Side-chain changes in a minibinder directed at a 2OG-Fe(II) oxygenase

The target was a 2OG-Fe(II) oxygenase from Bacteroidota, possibly one domain of a larger protein. The site comprised strands and loops bearing hydrophobic, aromatic and basic side chains. All structures and binding outcomes described here were predictions, unsupported by experimental measurement.

Target sequence: MDLFSQQEGPIRSGFQKHILAGGELWVMPNFLSAEKAAAYYRQIKETINWRQEKIKMYGKTHPLPRLTAWHADAGYHYKYAGILCRPDPWTPALLEIKQQIELLLPRQKFNSVLLNLYRDGHDKMGWHADDEKELGVNPTIASVSLGAIRRFDLKHRKNKALKLQIALSPGSLLLMTGGLQHHWLHQVPAQKKVRAARINLTYRKIIGGSQP

Starting binder, 94 residues: MRELESLSPAAQRFFEKDAEYLEDIVKHGPDSGENADERDAKKREALEALEELKEEGPEATAEAREYAREQAEEIRALGIDDIADVMEEVVRRL

In silico complex, binder last:
Amino acid sequence: MDLFSQQEGPIRSGFQKHILAGGELWVMPNFLSAEKAAAYYRQIKETINWRQEKIKMYGKTHPLPRLTAWHADAGYHYKYAGILCRPDPWTPALLEIKQQIELLLPRQKFNSVLLNLYRDGHDKMGWHADDEKELGVNPTIASVSLGAIRRFDLKHRKNKALKLQIALSPGSLLLMTGGLQHHWLHQVPAQKKVRAARINLTYRKIIGGSQP
Amino acid sequence: MRELESLSPAAQRFFEKDAEYLEDIVKHGPDSGENADERDAKKREALEALEELKEEGPEATAEAREYAREQAEEIRALGIDDIADVMEEVVRRL
């Protein structure tokens, strides 16, 4: 079945499609106008309760090089460091953006968003995949970029020759679909010349959330 | 779960040196050329400590391997694949 439910010919509502081995990457650079992207950036940066997560490596604690927040429908939880965490509730800005994405993807509903704030070009996110079990097999991941332009890199897990680098500008929507999380890793590398902050909103559907 | 302090002194020394290498990767990324000489020195010190640990015999090595495996699994569960990859290489070398 088609990601968009209905085909509109070879141009898929302004998406640029990258066919990758095992999956697809879709980019819509003008998902939000520059004016809307700037307004959402300010609103989200000012209202979100940003936190800096830490990891423990060989008994020593290190702060991760970014700030984060997680929002979701009531009743969904995740564990961090063995602690069950409740989501922050939806804000108007996060809901408005979710609804705009869902208008483009009528067969897709999202119930959570992970936010990452890269304060400047020293903040980064290392190679990973959105392949947590609670996301199910072949999740559709929708990422909205606000603020500074940052690089987004992909590499194939097995074939080192297969890689892609793109720049994500404010107001762009990126979709990762098919088996992309199973076959590829992605990162936001450091870019020391970037002095302004970037906010990324990663919308996901959590399957089988617990309701009290 | 194993604590670092429960391992042999050679294993503790190895993981302390490997932690210094991992800290550089967290700070600069795995593919950074910045501080390459310093990173290479940290990696070499960790590898030297690893060889000393292996000379203590199979029991000490097995305990360290299980600790490294547990650490790699926790990091992978957090989605930090580049650090988990480095830790899994330690498991393979032990």
């Amino acid at each position: 079945m088609d990601l968009f439910s209905q085909q509109e010919g070879p141009i898929r509502s302004g998406f640029q499609k990258h066919i990758l081995a095992g999956g697809e990457l879709w980019v819509m650079p003008n998902f939000l106008s520059a004016e809307k992207a700037a307004a959402y950036y300010r609103q989200i940066k000012e209202t979100i309760n940003w936190r800096q997560e830490k990891i423990k490596m060989y008994g020593k604690t290190h702060p991760l090089p970014r700030l984060t927040a997680w929002h979701a429908d009531a009743g969904y939880h995740y564990k961090y460091a063995g602690i069950l965490c409740r989501p922050d509730p939806w804000t108007p800005a996060l809901l408005e953006i979710k609804q705009q994405i869902e208008l483009l993807l009528p067969r897709q509903k999202f119930n959570s968003v992970l936010l990452n704030l890269y304060r400047d070009g020293h903040d980064k996110m290392g190679w990973h995949a959105d392949d947590e079990k609670e996301l199910g097999v072949n999740p559709t991941i929708a990422s909205v970029s606000l603020g500074a332009i940052r690089r987004f890199d992909l590499k194939h897990r097995k074939n080192k020759a297969l890689k892609l680098q793109i720049a994500l500008s404010p107001g762009s929507l990126l979709l990762m679909t098919g088996g992309l999380q199973h076959h590829w890793l992605h990162q936001v590398p450091a870019q020391k010349k970037v002095r302004a902050a970037r906010i990324n909103l990663t919308y996901r559907k959590i399957i089988g959330g617990s309701q009290p | 779960m194993r604590e670092l302090e429960s391992l042999s002194p050679a294993a503790q020394r190895f993981f302390e040196k490997d932690a210094e290498y991992l800290e550089d990767i967290v700070k600069h990324g795995p593919d950074s050329g910045e501080n390459a000489d310093e990173r290479d020195a940290k990696k070499r010190e960790a590898l030297e400590a690893l060889e000393e640990l292996k000379e203590e015999g199979p029991e000490a090595t097995a305990e360290a391997r299980e600790y490294a495996r547990e650490q790699a699994e926790e990091i992978r569960a957090l989605g930090i694949d580049d650090i988990a990859d480095v830790m899994e290489e330690v498991v393979r070398r032990l």

Binder helices 1 and 3 gathered around target Met57 and Tyr58, while helix 4 began beside target Gly126 to Ala129. Each design was compared with the parent sequence, the best obtained up to that point.

The interface after Asp81Trp, in helix 4, was predicted to be more stable. The aspartate had touched target His128 and hydrogen-bonded to the Ala129 backbone. Tryptophan gave up that bond, kept the His128 contact and a main-chain bond with Trp127, and reached Arg157 and Leu185. Its broad ring probably covered surface that aspartate could not. This design became the parent sequence.

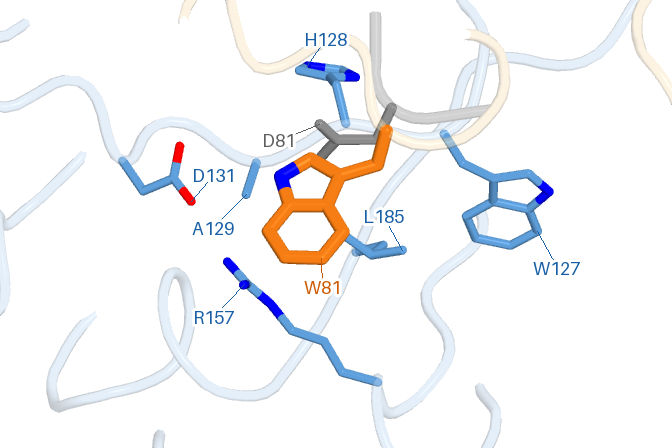
Asp81Trp near target Trp127, His128, Arg157 and Leu185, with the old side chain gray, the new one orange and target residues blue. These views use one predicted model apiece and draw its polar contacts as dashes; the discussion ignores those that don't recur across predictions.

With Asp82Phe in place, the binder was predicted to fall far short of the parent sequence. This helix 4 aspartate had rested against target Gly126 and Trp127, bonding to the latter through the main chain. The variant yielded no reliable bound arrangement, so poor accommodation of the ring was only a conjecture.

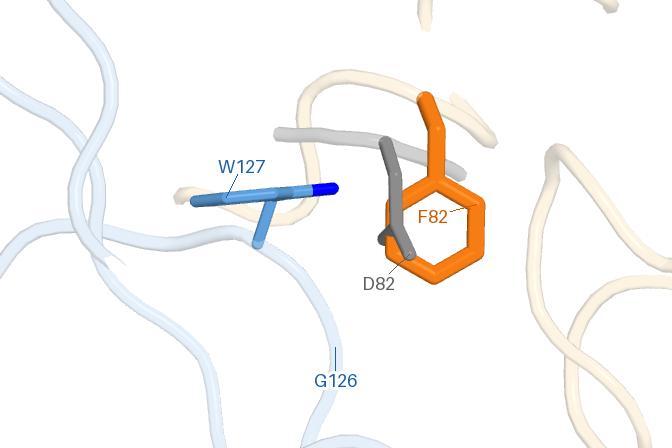
Asp82Phe beside target Gly126 and Trp127.

Phe15Tyr + Tyr67Lys, in helices 1 and 3, greatly reduced predicted binding. Both positions still touched target Tyr58, but binder Met87 lost Tyr58 and binder Ile75 lost Met57. Replacing a ring with a flexible, charged chain may have loosened this cluster, although the changes were not separated.

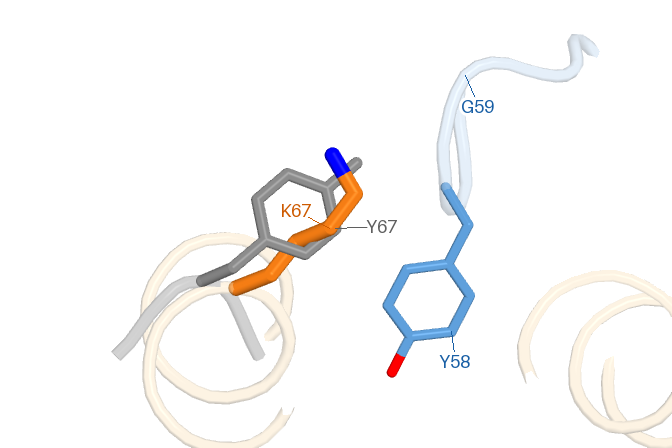
Tyr67Lys beside target Tyr58 and Gly59.

Glu23Gln, in helix 1, left predicted affinity essentially as it was. Glutamate had lain against target His62, and glutamine did likewise while forming a hydrogen bond. The negative charge appeared dispensable, but the parent sequence was retained.

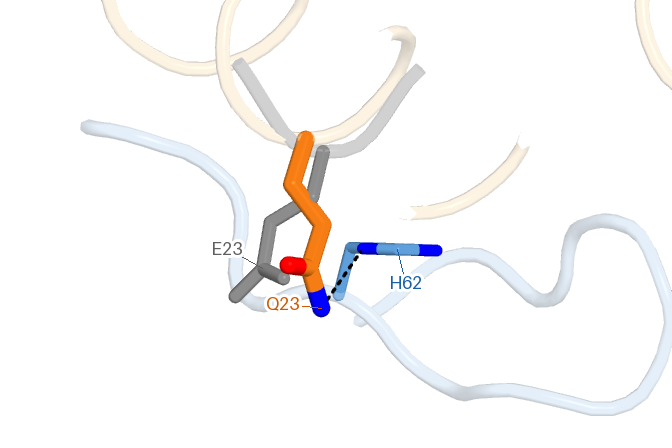
Glu23Gln beside target His62.

When the binder took on Lys27Gln + His28Trp, its modelled engagement was enhanced. These helix 1 residues had only grazed the target, both at Lys124 and the lysine also at Pro65. Gln27 now hydrogen-bonded to the target His122 backbone, and Trp28 lay against His122, Ala190 and Lys192. Binder Val26 also gained target Pro65, and binder Trp81 gained Trp127. The broader contact or the removal of positive charge near Lys124 may have helped, but neither change could be credited alone. Both joined Trp81 in the parent sequence.

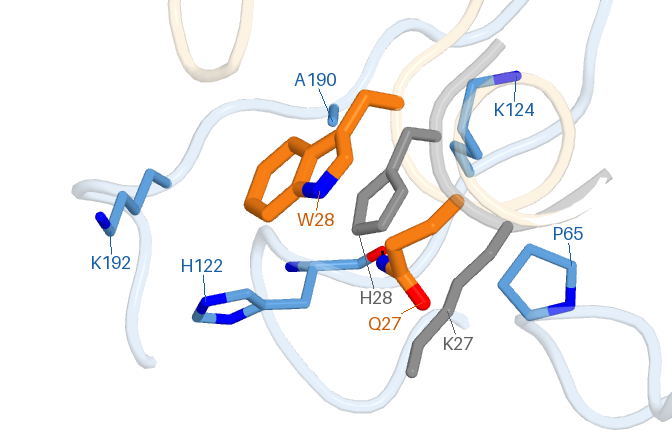
Lys27Gln + His28Trp among target Pro65, His122, Lys124, Ala190 and Lys192.

The interface after Glu23Met was predicted to be much less stable. In the current parent sequence, Glu23 hydrogen-bonded to target His62. Methionine touched both His62 and Met57 but lacked that bond, suggesting that polarity mattered more here than added hydrophobic contact.

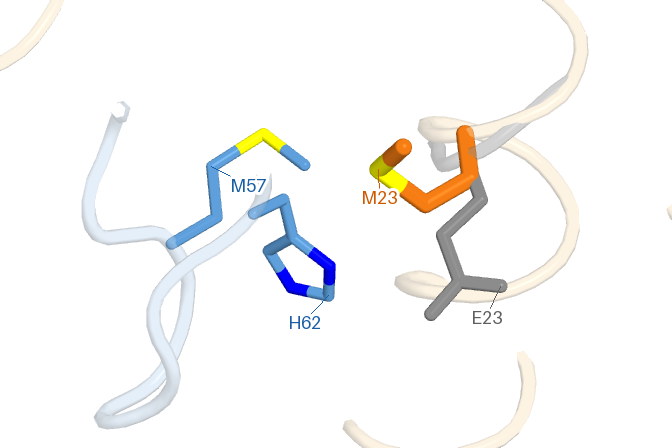
Glu23Met beside target Met57 and His62.

Carrying Trp28Thr + Trp81Phe, the binder underperformed the parent sequence in prediction. Thr28 merely brushed target Lys124, abandoning His122, Ala190 and Lys192, and binder Gln27 moved its backbone bond from target His122 to Pro63. Phe81 kept Arg157 and Leu185 but met Trp127 only through a main-chain bond. Smaller side chains presumably covered less surface, though their shares of the loss were unknown.

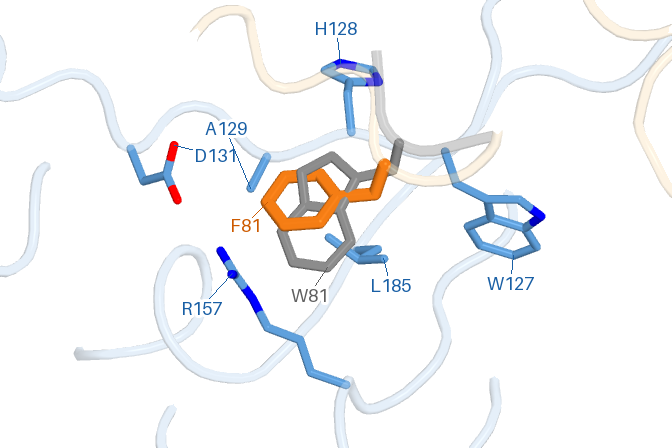
Trp81Phe near target Trp127, Arg157 and Leu185.

Asp82Asn sharply reduced predicted binding. The aspartate now only skimmed target Lys124, Gly126 and Trp127, and asparagine skimmed the last two. Elsewhere, binder Gln27, Trp28 and Trp81 lost target His122, Ala190 and Trp127, respectively. Such faint local contacts explained little, but the charge may have complemented Lys124 or steadied the start of helix 4.

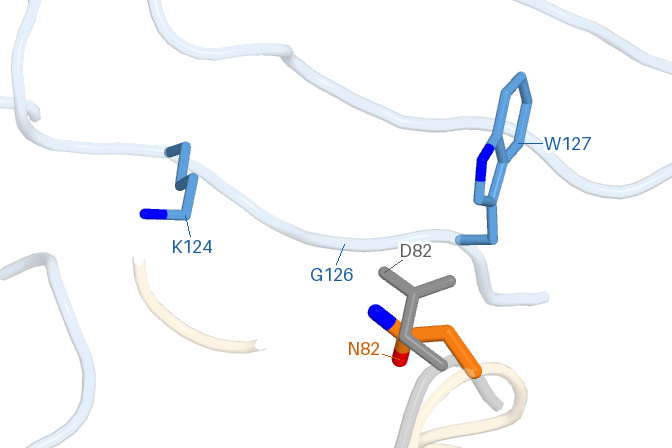
Asp82Asn near target Lys124, Gly126 and Trp127.

Phe15Tyr + Glu23Asp left computed affinity about the same and was not carried forward. Tyr15 kept phenylalanine's contact with target Tyr58, and the shorter Asp23 still hydrogen-bonded to target His62. Backbone bonds formed to target Pro63 and Ala129, while the His122 bond and some tryptophan contacts lapsed. The tolerance of Tyr15 here pointed to Lys67 as the likelier cause of the earlier loss.

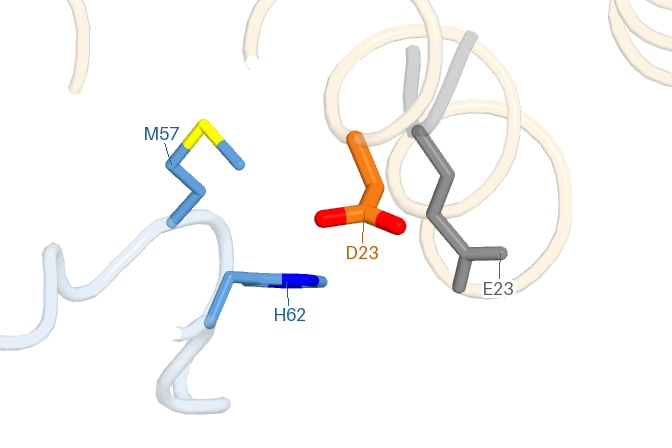
Glu23Asp beside target Met57 and His62.

With Asp18Glu in helix 1, modelled engagement was preserved, and the parent sequence stood. The longer acid still touched target Tyr58 but lost aspartate's hydrogen bond to it. New contacts, from binder Ala19 to Tyr58 and binder Tyr67 to the target Gly59 backbone, may have compensated.

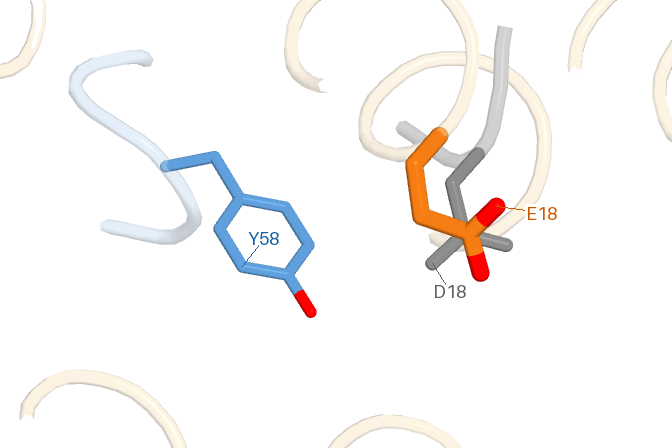
Asp18Glu beside target Tyr58.

The interface after Ile83Tyr, in helix 4, was predicted to be far less stable. Isoleucine had rested on target Met57. Tyrosine reached Ile55 as well, but binder Val26 lost Met57 while gaining a main-chain bond to target Lys124. The larger ring probably crowded the side chains around the methionine.

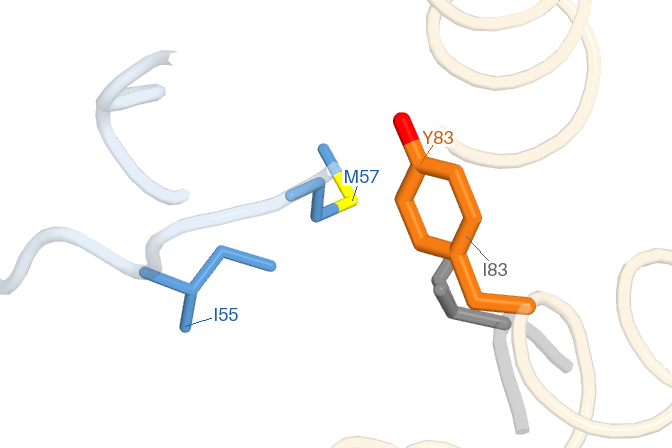
Ile83Tyr beside target Ile55 and Met57.

With Leu22Ile in helix 1, the binder was predicted to trail the parent sequence. Both isomers touched target Met57 and Tyr58, yet binder Val26 again lost Met57. Branching closer to the backbone may have disturbed the fit despite unchanged size.

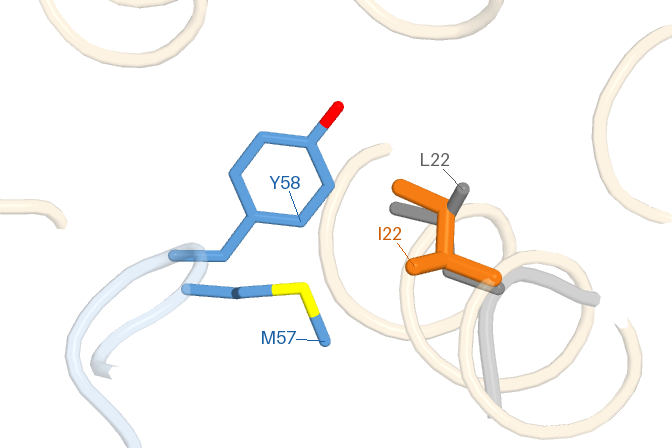
Leu22Ile beside target Met57 and Tyr58.

Phe15Leu + Glu34Pro greatly reduced predicted binding. Leu15 still met target Tyr58, though without an aromatic ring. In the loop after helix 1, proline abolished Glu34's salt bridge to target Lys192 and made no lasting contact. Binder residues 26 to 28 also lost contacts, so a stiffened loop may have displaced the helix end, but neither change was isolated.

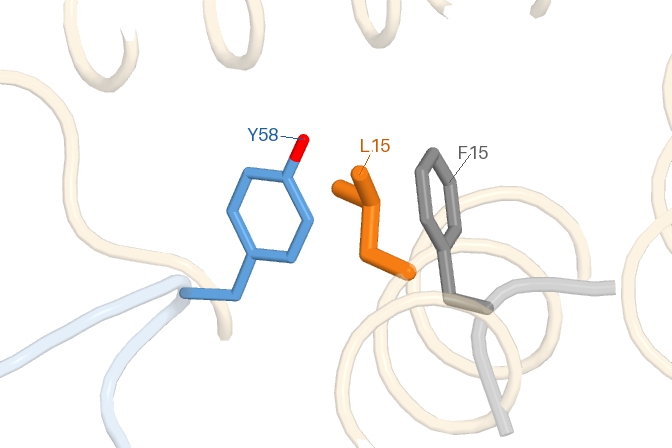
Phe15Leu beside target Tyr58.

Ala19Gly, in helix 1, made essentially no difference to predicted affinity and was not retained. Both residues only brushed target Tyr58, so the methyl group apparently contributed little.

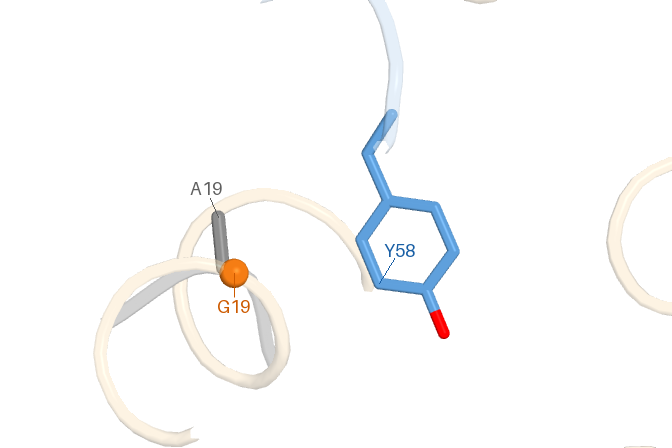
Ala19Gly near target Tyr58.

When the binder took on Glu34Ser + Asp82Glu, its modelled engagement was impaired. Serine replaced the salt bridge to target Lys192 with a hydrogen bond. Glu82 turned aspartate's faint contacts into a salt bridge with target Lys124 and firmer contact with Gly126. Either the weaker pairing with Lys192 or the longer acid at position 82 could have been responsible.

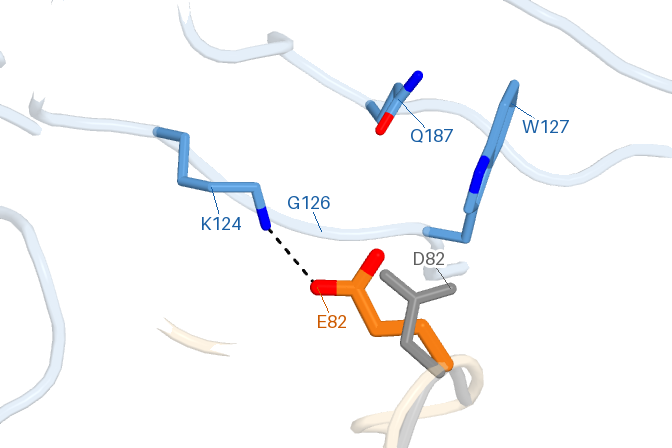
Asp82Glu near target Lys124, Gly126 and Trp127.

The interface after Gln71Phe, in helix 3, was predicted to be less stable. Glutamine had touched target Tyr58 and hydrogen-bonded to its backbone. Phenylalanine reached Met57 and Tyr58 but could not form that bond. Binder Val26 and Ile83 lost Met57, and binder Asp18 lost its close fit against Tyr58, suggesting that the ring also displaced its neighbors.

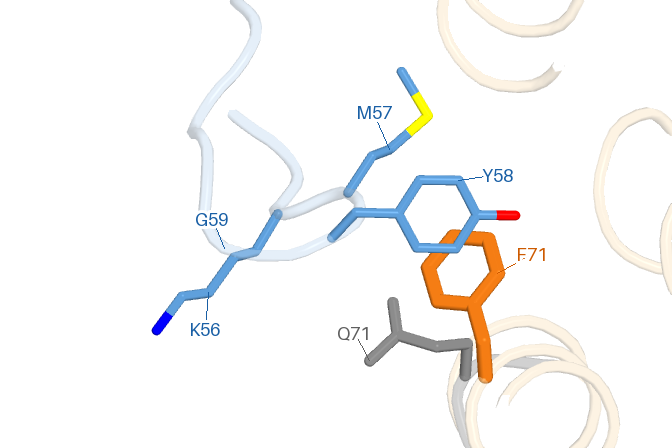
Gln71Phe beside target Met57 and Tyr58.

The best design overall was Lys27Gln + His28Trp + Asp81Trp. It was predicted to bind far better than the starting binder, and its interface was modelled with confidence.

Final binder: MRELESLSPAAQRFFEKDAEYLEDIVQWGPDSGENADERDAKKREALEALEELKEEGPEATAEAREYAREQAEEIRALGIWDIADVMEEVVRRL

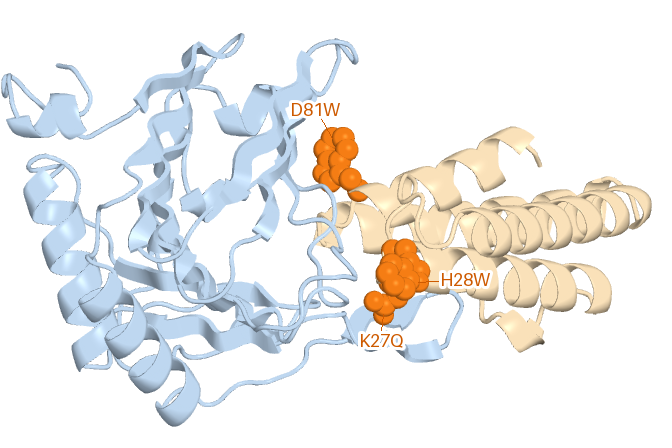
The final complex, with the target pale blue, the binder pale orange and side chains differing from the start as orange spheres.

The predictions favored a snug cluster around target Met57 and Tyr58, supplied by binder Phe15, Leu22, Val26, Tyr67, Ile83 and Met87, with Gln71 bonding to the target backbone. They disfavored rings at positions 71 and 83, isoleucine at 22 and probably lysine at 67, whereas modest changes at 18 and 19 were tolerated.

Large aromatic groups were instead favored toward the edges: Trp81 against target Trp127, Arg157 and Leu185, and Trp28, accompanied by Gln27, near target His122, Ala190 and Lys192. Binder position 23 appeared to need a polar partner for target His62, charged or not. Asp82 was best left alone despite its faint contacts, as was Glu34 opposite target Lys192, although the latter was only ever changed in combination.